The target is the RTX toxin-activating lysine-acyltransferase from Rhodobacterales.

Target sequence: MTDQKGTFPTVDAQTFASVMGQAVWLMAMSKDHRELPIKTVEELLSPAILLKQFRLYSQGKQPLAFVIWASVSDEIKARLDSGGKLQELTEWRSGANIVVVECISPLHPADTFIEKFMASAQEAQANA

Starting antibody Fv, numbered sequentially along each chain: VH: QITLKESGPTLVKPTQTLTLTCTVSGFDLSPRRIHWIRQPPGKALEWLGVIKPDGSTRYNAAFMSRLTITKDNSKNQVVLTMNNMDPVDTATYYCARNGHSAGTLAYWGQGTLVTVSS VL: DIQMTQSPSSLSASVGDRVTITCKASQDIIIFLAWYQQKPGKAPKLLIYDASERATGVPDRFSGSGYGTDFTFTISSLQPEDIATYFCQQNDDSPLTFGQGTKLEIK

This is the structural model for those sequences.
Amino acid sequence: MTDQKGTFPTVDAQTFASVMGQAVWLMAMSKDHRELPIKTVEELLSPAILLKQFRLYSQGKQPLAFVIWASVSDEIKARLDSGGKLQELTEWRSGANIVVVECISPLHPADTFIEKFMASAQEAQANA
Amino acid sequence: QITLKESGPTLVKPTQTLTLTCTVSGFDLSPRRIHWIRQPPGKALEWLGVIKPDGSTRYNAAFMSRLTITKDNSKNQVVLTMNNMDPVDTATYYCARNGHSAGTLAYWGQGTLVTVSS
Amino acid sequence: DIQMTQSPSSLSASVGDRVTITCKASQDIIIFLAWYQQKPGKAPKLLIYDASERATGVPDRFSGSGYGTDFTFTISSLQPEDIATYFCQQNDDSPLTFGQGTKLEIK
């Protein structure tokens, strides 16, 4: 993701920090996510933000939900369906199957945002 | 470049069946949801239904007994059929496509006024 | 069905004024609300989606806010070309439902 000098040319440091801060804010509020080890930030949030494979739902400037997605091969999709995890950055863009990797939604059922995201993502992929 | 256009009769007699065709261009119809909406003169918009990529439909319960939406992906056409028309069904009929947010209608046809009168 | 109630039904304002229109949903729709502009004889134009997100090409004088059941649409500085009827619409649940509209006129 970074080029020769460790900078990410399409995501500046301030934008990265802002999105990361909002995602962590939601994790801290979430019963399902607040007990996860801090390494989750590097293993899950960082790849999603650097690849721009997330959707942030907000009430104004206050985050409501953070959806993390990947576009994966049939093999990787089968692994995820069986409870496995993405292991390498290349797996996040390994194929055409859009999957929700994680949804951080402390105030509303995650399925509400997952369903909205999936409907939009399928139309966006067809436009691309 | 994205366009939708409604075509069909503008005058229909009571009890007759209305058939309207929405012709789309600037995008492939196959993977898209297309909605039908109507607006009686001077009144609020009314959602009629949607046809989904797989050809399945969802209709507003108020109209579902007399409403059918079909499509032909090869012709880029979506067809609305509404049976047993009544003067209260006089309205401008629109077809529309979702934008980037599901259920928000970013692209609309120009609309066609259908008058139901003897 | 989720009922959408707009207020006011009409209003008159001067160029440069701040205009505020409200929309109330009969049940919690979180942020799943859109605002449309409709000029006479034309189809609606999407201005705002997800309560506060501006659609592409929409001037920044148009804004939206709200959460749950109470939503607000604002024109920060009214322009002559903003004469239109404005509608809210919820997309939380089927059927999609619209407010009755607010007719905006320039004094």

Nothing here has been measured: the structures and all effects on binding are a model's predictions.

The first candidate is light F32E, in CDR-L1, where the phenylalanine rests against target Thr112, Phe113 and Lys116. The change is predicted to weaken binding sharply, and the model cannot place the antibody reliably. Glutamate might seem a good partner for the lysine, but it probably cannot replace the ring's broad nonpolar surface.

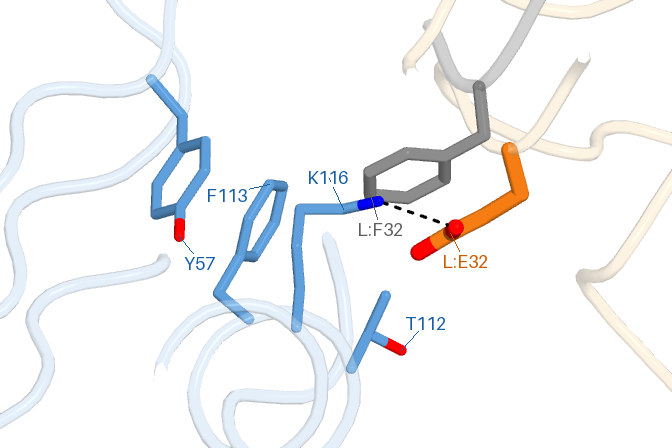
Light F32E, with the old side chain in gray, the new one in orange, and target Tyr57, Thr112, Phe113 and Lys116 in blue. Here and below, any dashes link polar atoms that lie close in one sampled model; only those that persist from model to model count as bonds in the text.

Heavy P31H replaces a CDR-H1 proline that lies against target Ala126. The modelled interface is about as good as before, so proline stays. Histidine keeps that contact, while heavy Ala102 gains packing on target Ala119 and heavy Arg32 loses its hydrogen bond to target Asn127, shifts that may cancel out.

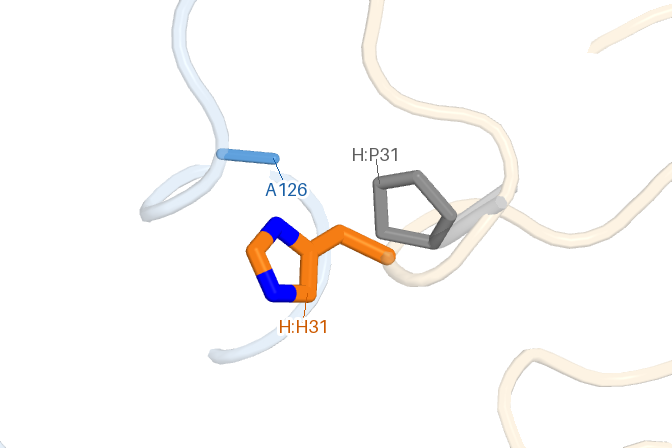
Heavy P31H beside target Ala126.

Light D92Y changes a CDR-L3 aspartate that only grazes target Lys116. The modelled interface improves, and this candidate becomes the parent sequence. Tyrosine takes over the packing on target Thr112 from light Phe32 and makes a backbone hydrogen bond to target Lys116, while heavy Ala102 meets target Ala119. The ring likely covers helix surface that the short aspartate cannot reach.

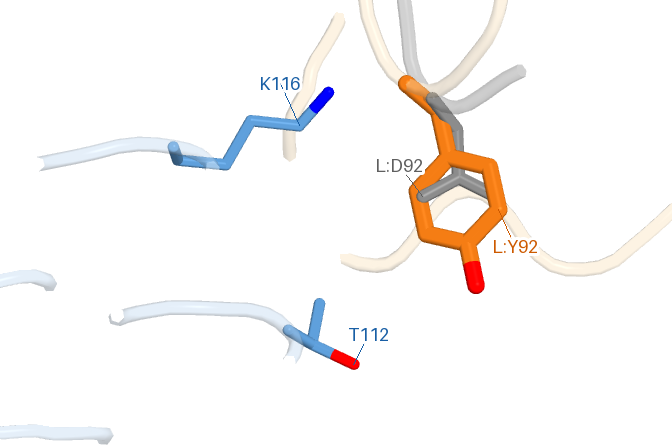
Light D92Y with target Thr112 and Lys116.

Light I30H alters a CDR-L1 isoleucine nestled against target His108 and Phe113. Predicted binding is much weaker than for the parent sequence. No dependable bound arrangement emerges, so it is only an inference that this spot prefers a branched hydrocarbon to a more polar ring.

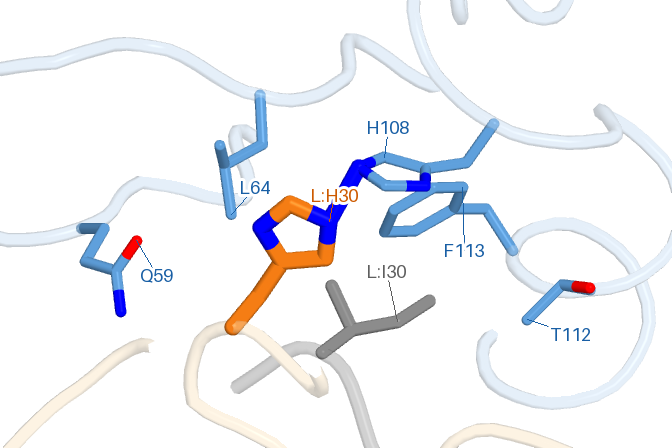
Light I30H among target Gln59, Leu64, His108, Thr112 and Phe113.

In CDR-H3, heavy A102S adds a hydroxyl to the alanine touching target Ala119. Predicted binding hardly moves, and the change is not kept. Serine preserves the contact and adds a backbone hydrogen bond to target Ser120, suggesting that either small residue fits.

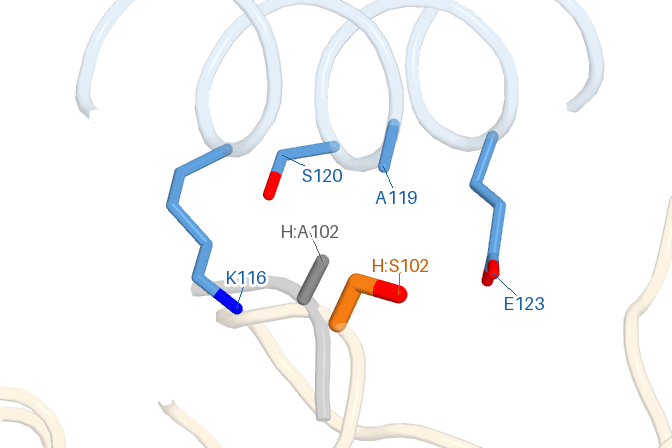
Heavy A102S facing target Lys116, Ala119, Ser120 and Glu123.

The next candidate is heavy R97Y + light F32L. Heavy Arg97, in CDR-H3, just brushes target Glu123 and Asn127, while light Phe32 now packs against target Tyr57, Phe113 and Lys116. The modelled interface deteriorates severely. The new tyrosine scarcely reaches Glu123, and the leucine retains only Lys116. The heavy loops pick up backbone hydrogen bonds to target Ser120 and Glu123, but light Tyr92 loses its own to Lys116. Lost aromatic packing is a plausible cause, though the two changes cannot be separated.

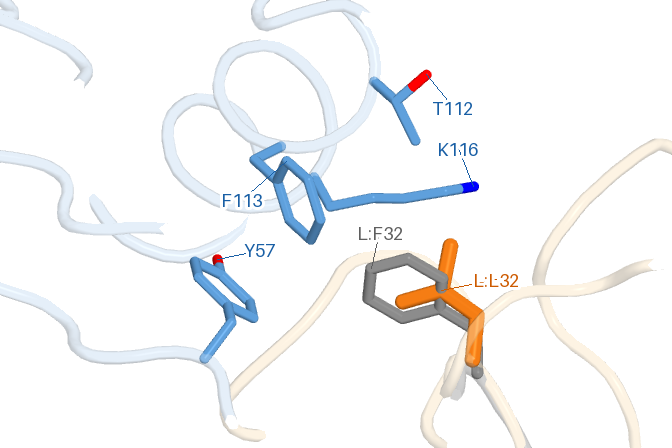
Light F32L with target Tyr57, Thr112, Phe113 and Lys116.

Heavy R32Y + light I31T replaces a CDR-H1 arginine lying against target Glu123 and a CDR-L1 isoleucine contacting target Tyr57 and Leu64. The pair is predicted to weaken binding greatly, leaving the complex too uncertain to read. Threonine may offer too little hydrophobic surface to the target's strands, the tyrosine may fit poorly, or both.

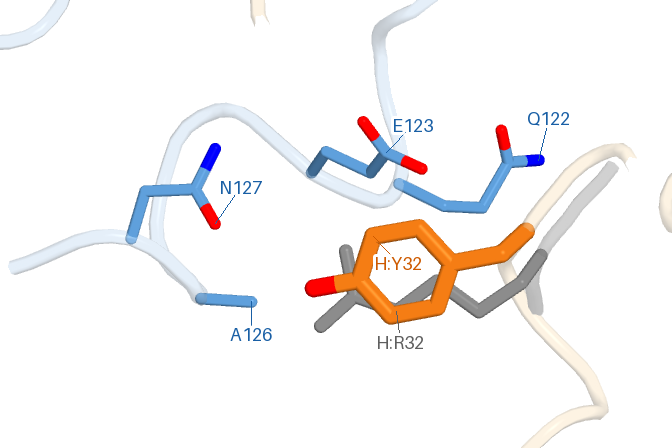
Heavy R32Y, laid onto the parent's pose, near target Gln122, Glu123, Ala126 and Asn127.

Heavy G99P swaps out a CDR-H3 glycine that has no consistent contact with the target. The modelled interface holds level, and glycine stays. Proline only skims target Glu123 and Ala124, probably too lightly to matter. Elsewhere, heavy Arg32 gains a hydrogen bond to the backbone of target Ala126, and heavy Ala102 leaves target Ala119.

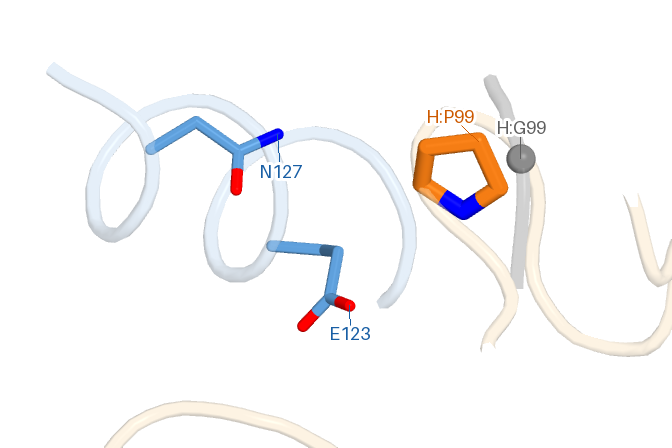
Heavy G99P near target Glu123 and Asn127, with the parent laid onto the new pose.

Light F32L + light E53D changes the phenylalanine on target Tyr57, Phe113 and Lys116 together with a CDR-L2 glutamate that makes no lasting contact. Predicted binding weakens drastically, and the model finds no convincing placement. Both candidates containing light F32L fare badly, which points toward the missing ring, although that change is never tested alone.

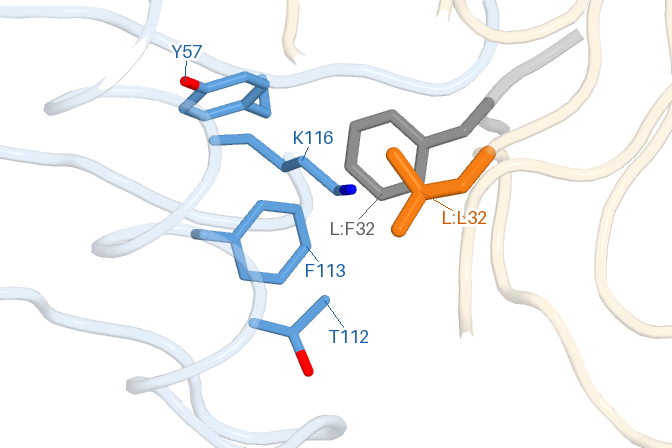
The light F32L change of this pair, beside target Tyr57, Thr112, Phe113 and Lys116.

Heavy R32A + light S52D trims the arginine on target Glu123 and replaces a CDR-L2 serine in glancing contact with target Gly60. This is predicted to strengthen binding, and both changes join light D92Y in the parent sequence. Light Asp52 hydrogen-bonds to the backbone of the Gly60 loop. Heavy Ala32 touches little, but heavy Phe27 and Asp28 now settle against target Ala126, with Asp28 forming a backbone-to-backbone hydrogen bond. Heavy Ala102 gives up target Ala119, and light Tyr92 loses its bond to target Lys116. Removing bulk may let CDR-H1 approach the helix end while aspartate secures the loop, but neither change can be credited alone.

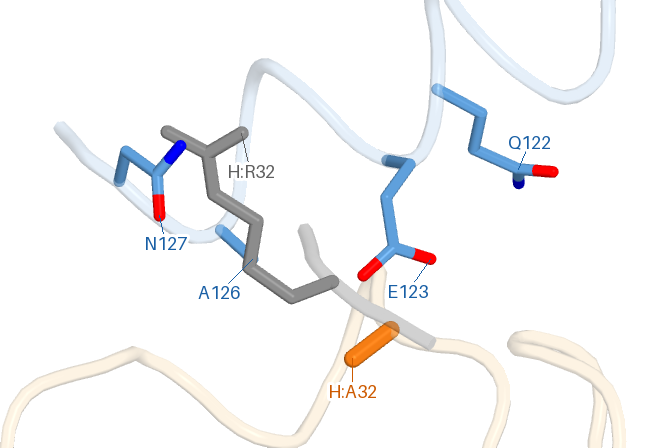
Heavy R32A with target Gln122, Glu123, Ala126 and Asn127.

Heavy P31N revisits the proline, which now contacts target Gln125 as well as Ala126. Predicted binding is essentially unchanged, and the parent sequence stands. Asparagine touches the same residues, so, as with histidine, the exact side chain seems to matter little here.

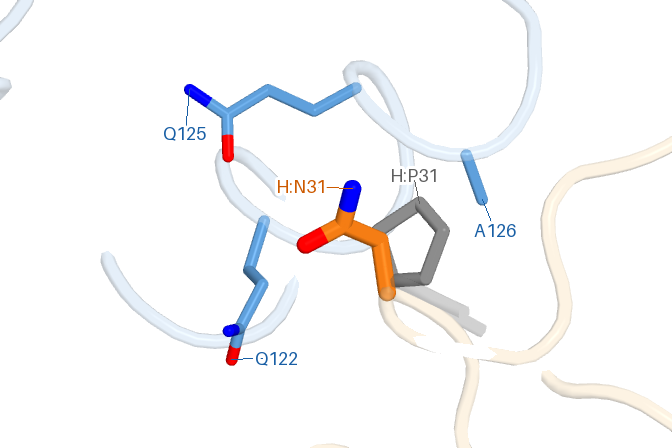
Heavy P31N next to target Gln122, Gln125 and Ala126.

Light N91E changes a CDR-L3 asparagine that makes a backbone hydrogen bond to target Lys116. The modelled interface deteriorates. That bond survives, but no salt bridge to the lysine appears, and packing is lost between heavy Phe27 and target Ala126 and between heavy Arg97 and target Glu123. The longer side chain may shift how the antibody sits.

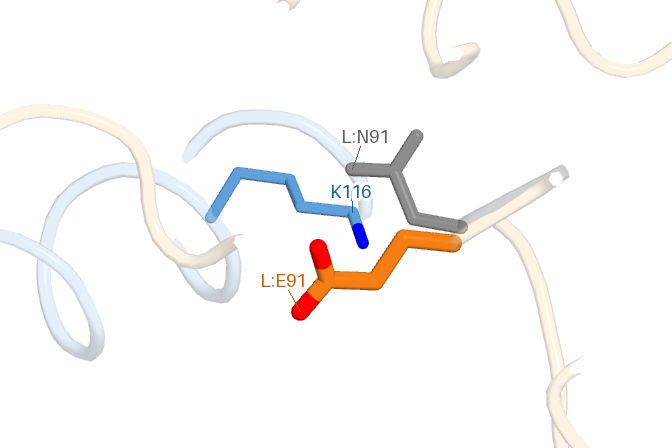
Light N91E beside target Lys116.

Light N91F puts a ring in place of the same asparagine, with its backbone bond to target Lys116. It too is predicted to weaken binding. The bond again persists, heavy Ala102 and light Tyr92 recover their earlier contacts, and heavy Asp28 loses its packing on target Ala126. These contacts do not explain the decline, though both replacements are larger than asparagine, so space may be limited.

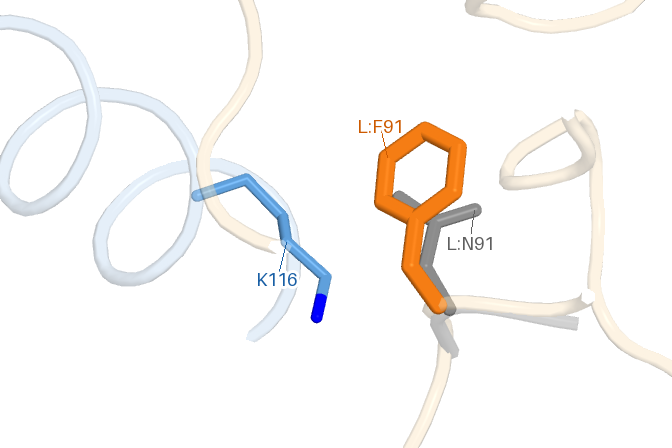
Light N91F beside target Lys116.

Heavy N98K replaces a CDR-H3 asparagine that leans on target Glu123. The modelled interface deteriorates markedly. Lysine touches the glutamate without forming a salt bridge, and heavy Asp28, Pro31 and Pro53 lose their packing on target Ala126, Gln125 and Gln122, respectively. The long side chain probably pushes the heavy loops off the helix despite its complementary charge.

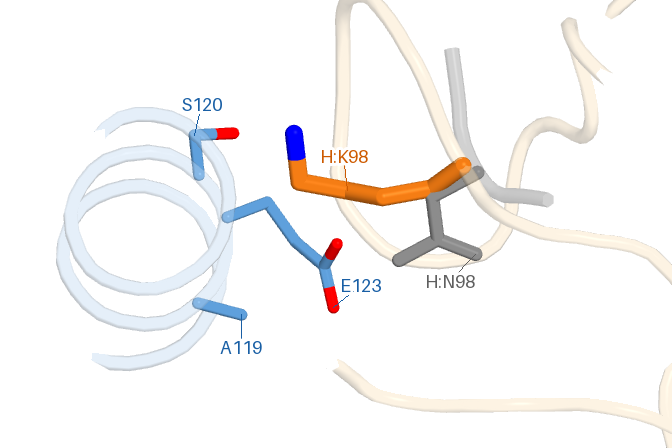
Heavy N98K with target Ala119, Ser120 and Glu123.

Light I31Q changes the isoleucine that sits on target Tyr57. Binding is predicted to weaken steeply, with no trustworthy model of the complex. A polar amide is likely a poor substitute for hydrocarbon against that ring, which also fits the earlier pair containing light I31T.

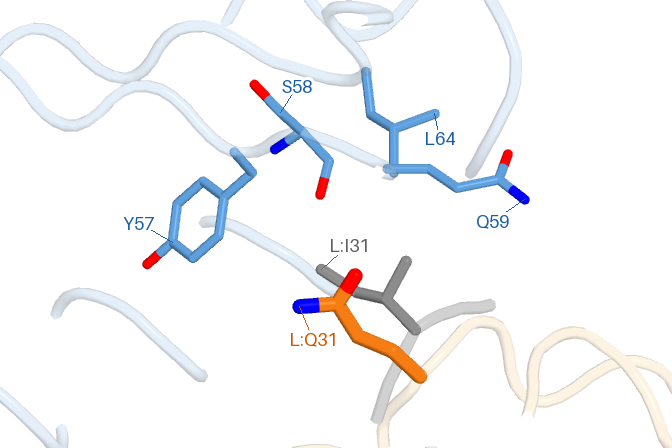
Light I31Q near target Tyr57, Ser58, Gln59 and Leu64.

Heavy R33T shortens a CDR-H1 arginine that lies on target Ala119, hydrogen-bonds to Gln122 and makes a backbone hydrogen bond to Glu123. The modelled interface improves, and the change is kept. Threonine gives up Ala119 and Gln122, but retains the backbone bond and adds a further hydrogen bond to Glu123. A compact hydroxyl-bearing residue may suit this glutamate better than a long, flexible one, even without a positive charge.

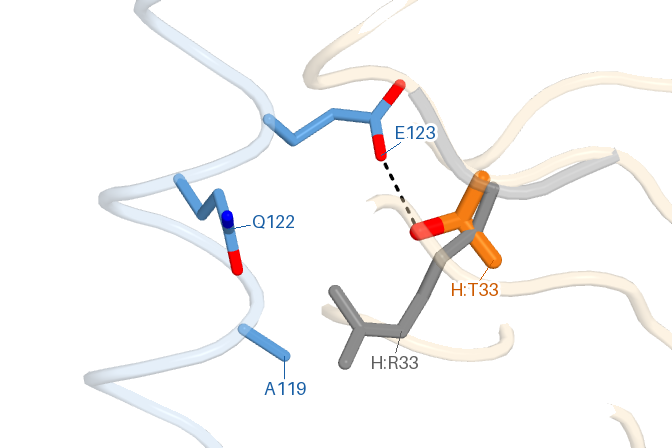
Heavy R33T with target Ala119, Gln122 and Glu123.

The best candidate overall carries heavy R32A + heavy R33T + light S52D + light D92Y. Its interface is modelled with confidence, and it is predicted to bind far better than the start.

Its sequence: VH: QITLKESGPTLVKPTQTLTLTCTVSGFDLSPATIHWIRQPPGKALEWLGVIKPDGSTRYNAAFMSRLTITKDNSKNQVVLTMNNMDPVDTATYYCARNGHSAGTLAYWGQGTLVTVSS VL: DIQMTQSPSSLSASVGDRVTITCKASQDIIIFLAWYQQKPGKAPKLLIYDADERATGVPDRFSGSGYGTDFTFTISSLQPEDIATYFCQQNYDSPLTFGQGTKLEIK

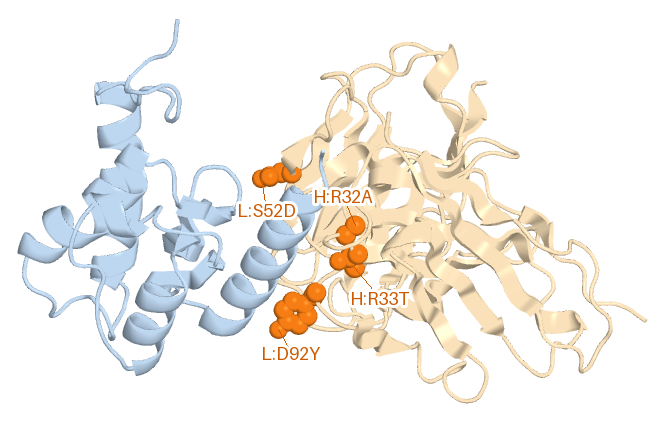
The final complex, with the target in pale blue, the antibody in pale orange and the side chains that differ from the start as orange spheres.

For this target, the predictions favor a hydrophobic CDR-L1: light Ile30 on target His108 and Phe113, light Ile31 on target Tyr57, and aromatic light Phe32 on target Phe113 and Lys116. They also favor asparagine at light 91 and tyrosine at light 92. Nearby, light Asp52 bonds to the backbone of target Gly60, light Asp50 forms a salt bridge with target Arg55, and light framework Tyr67 covers target Gln59, Leu64 and His108, though positions 50 and 67 are never varied.

On the heavy chain, the predictions favor compact residues along the target helix. Heavy Thr33 and Asn98 engage target Glu123, alongside a salt bridge from heavy Arg97, and alanine at heavy 32, tested only with light S52D, accompanies a closer fit at target Ala126. Heavy 31, 99 and 102 tolerate the changes tried without gaining from them. The things to avoid are polar replacements at light 30 to 32, larger residues at light 91, and long charged side chains whose only merit is an opposite charge nearby.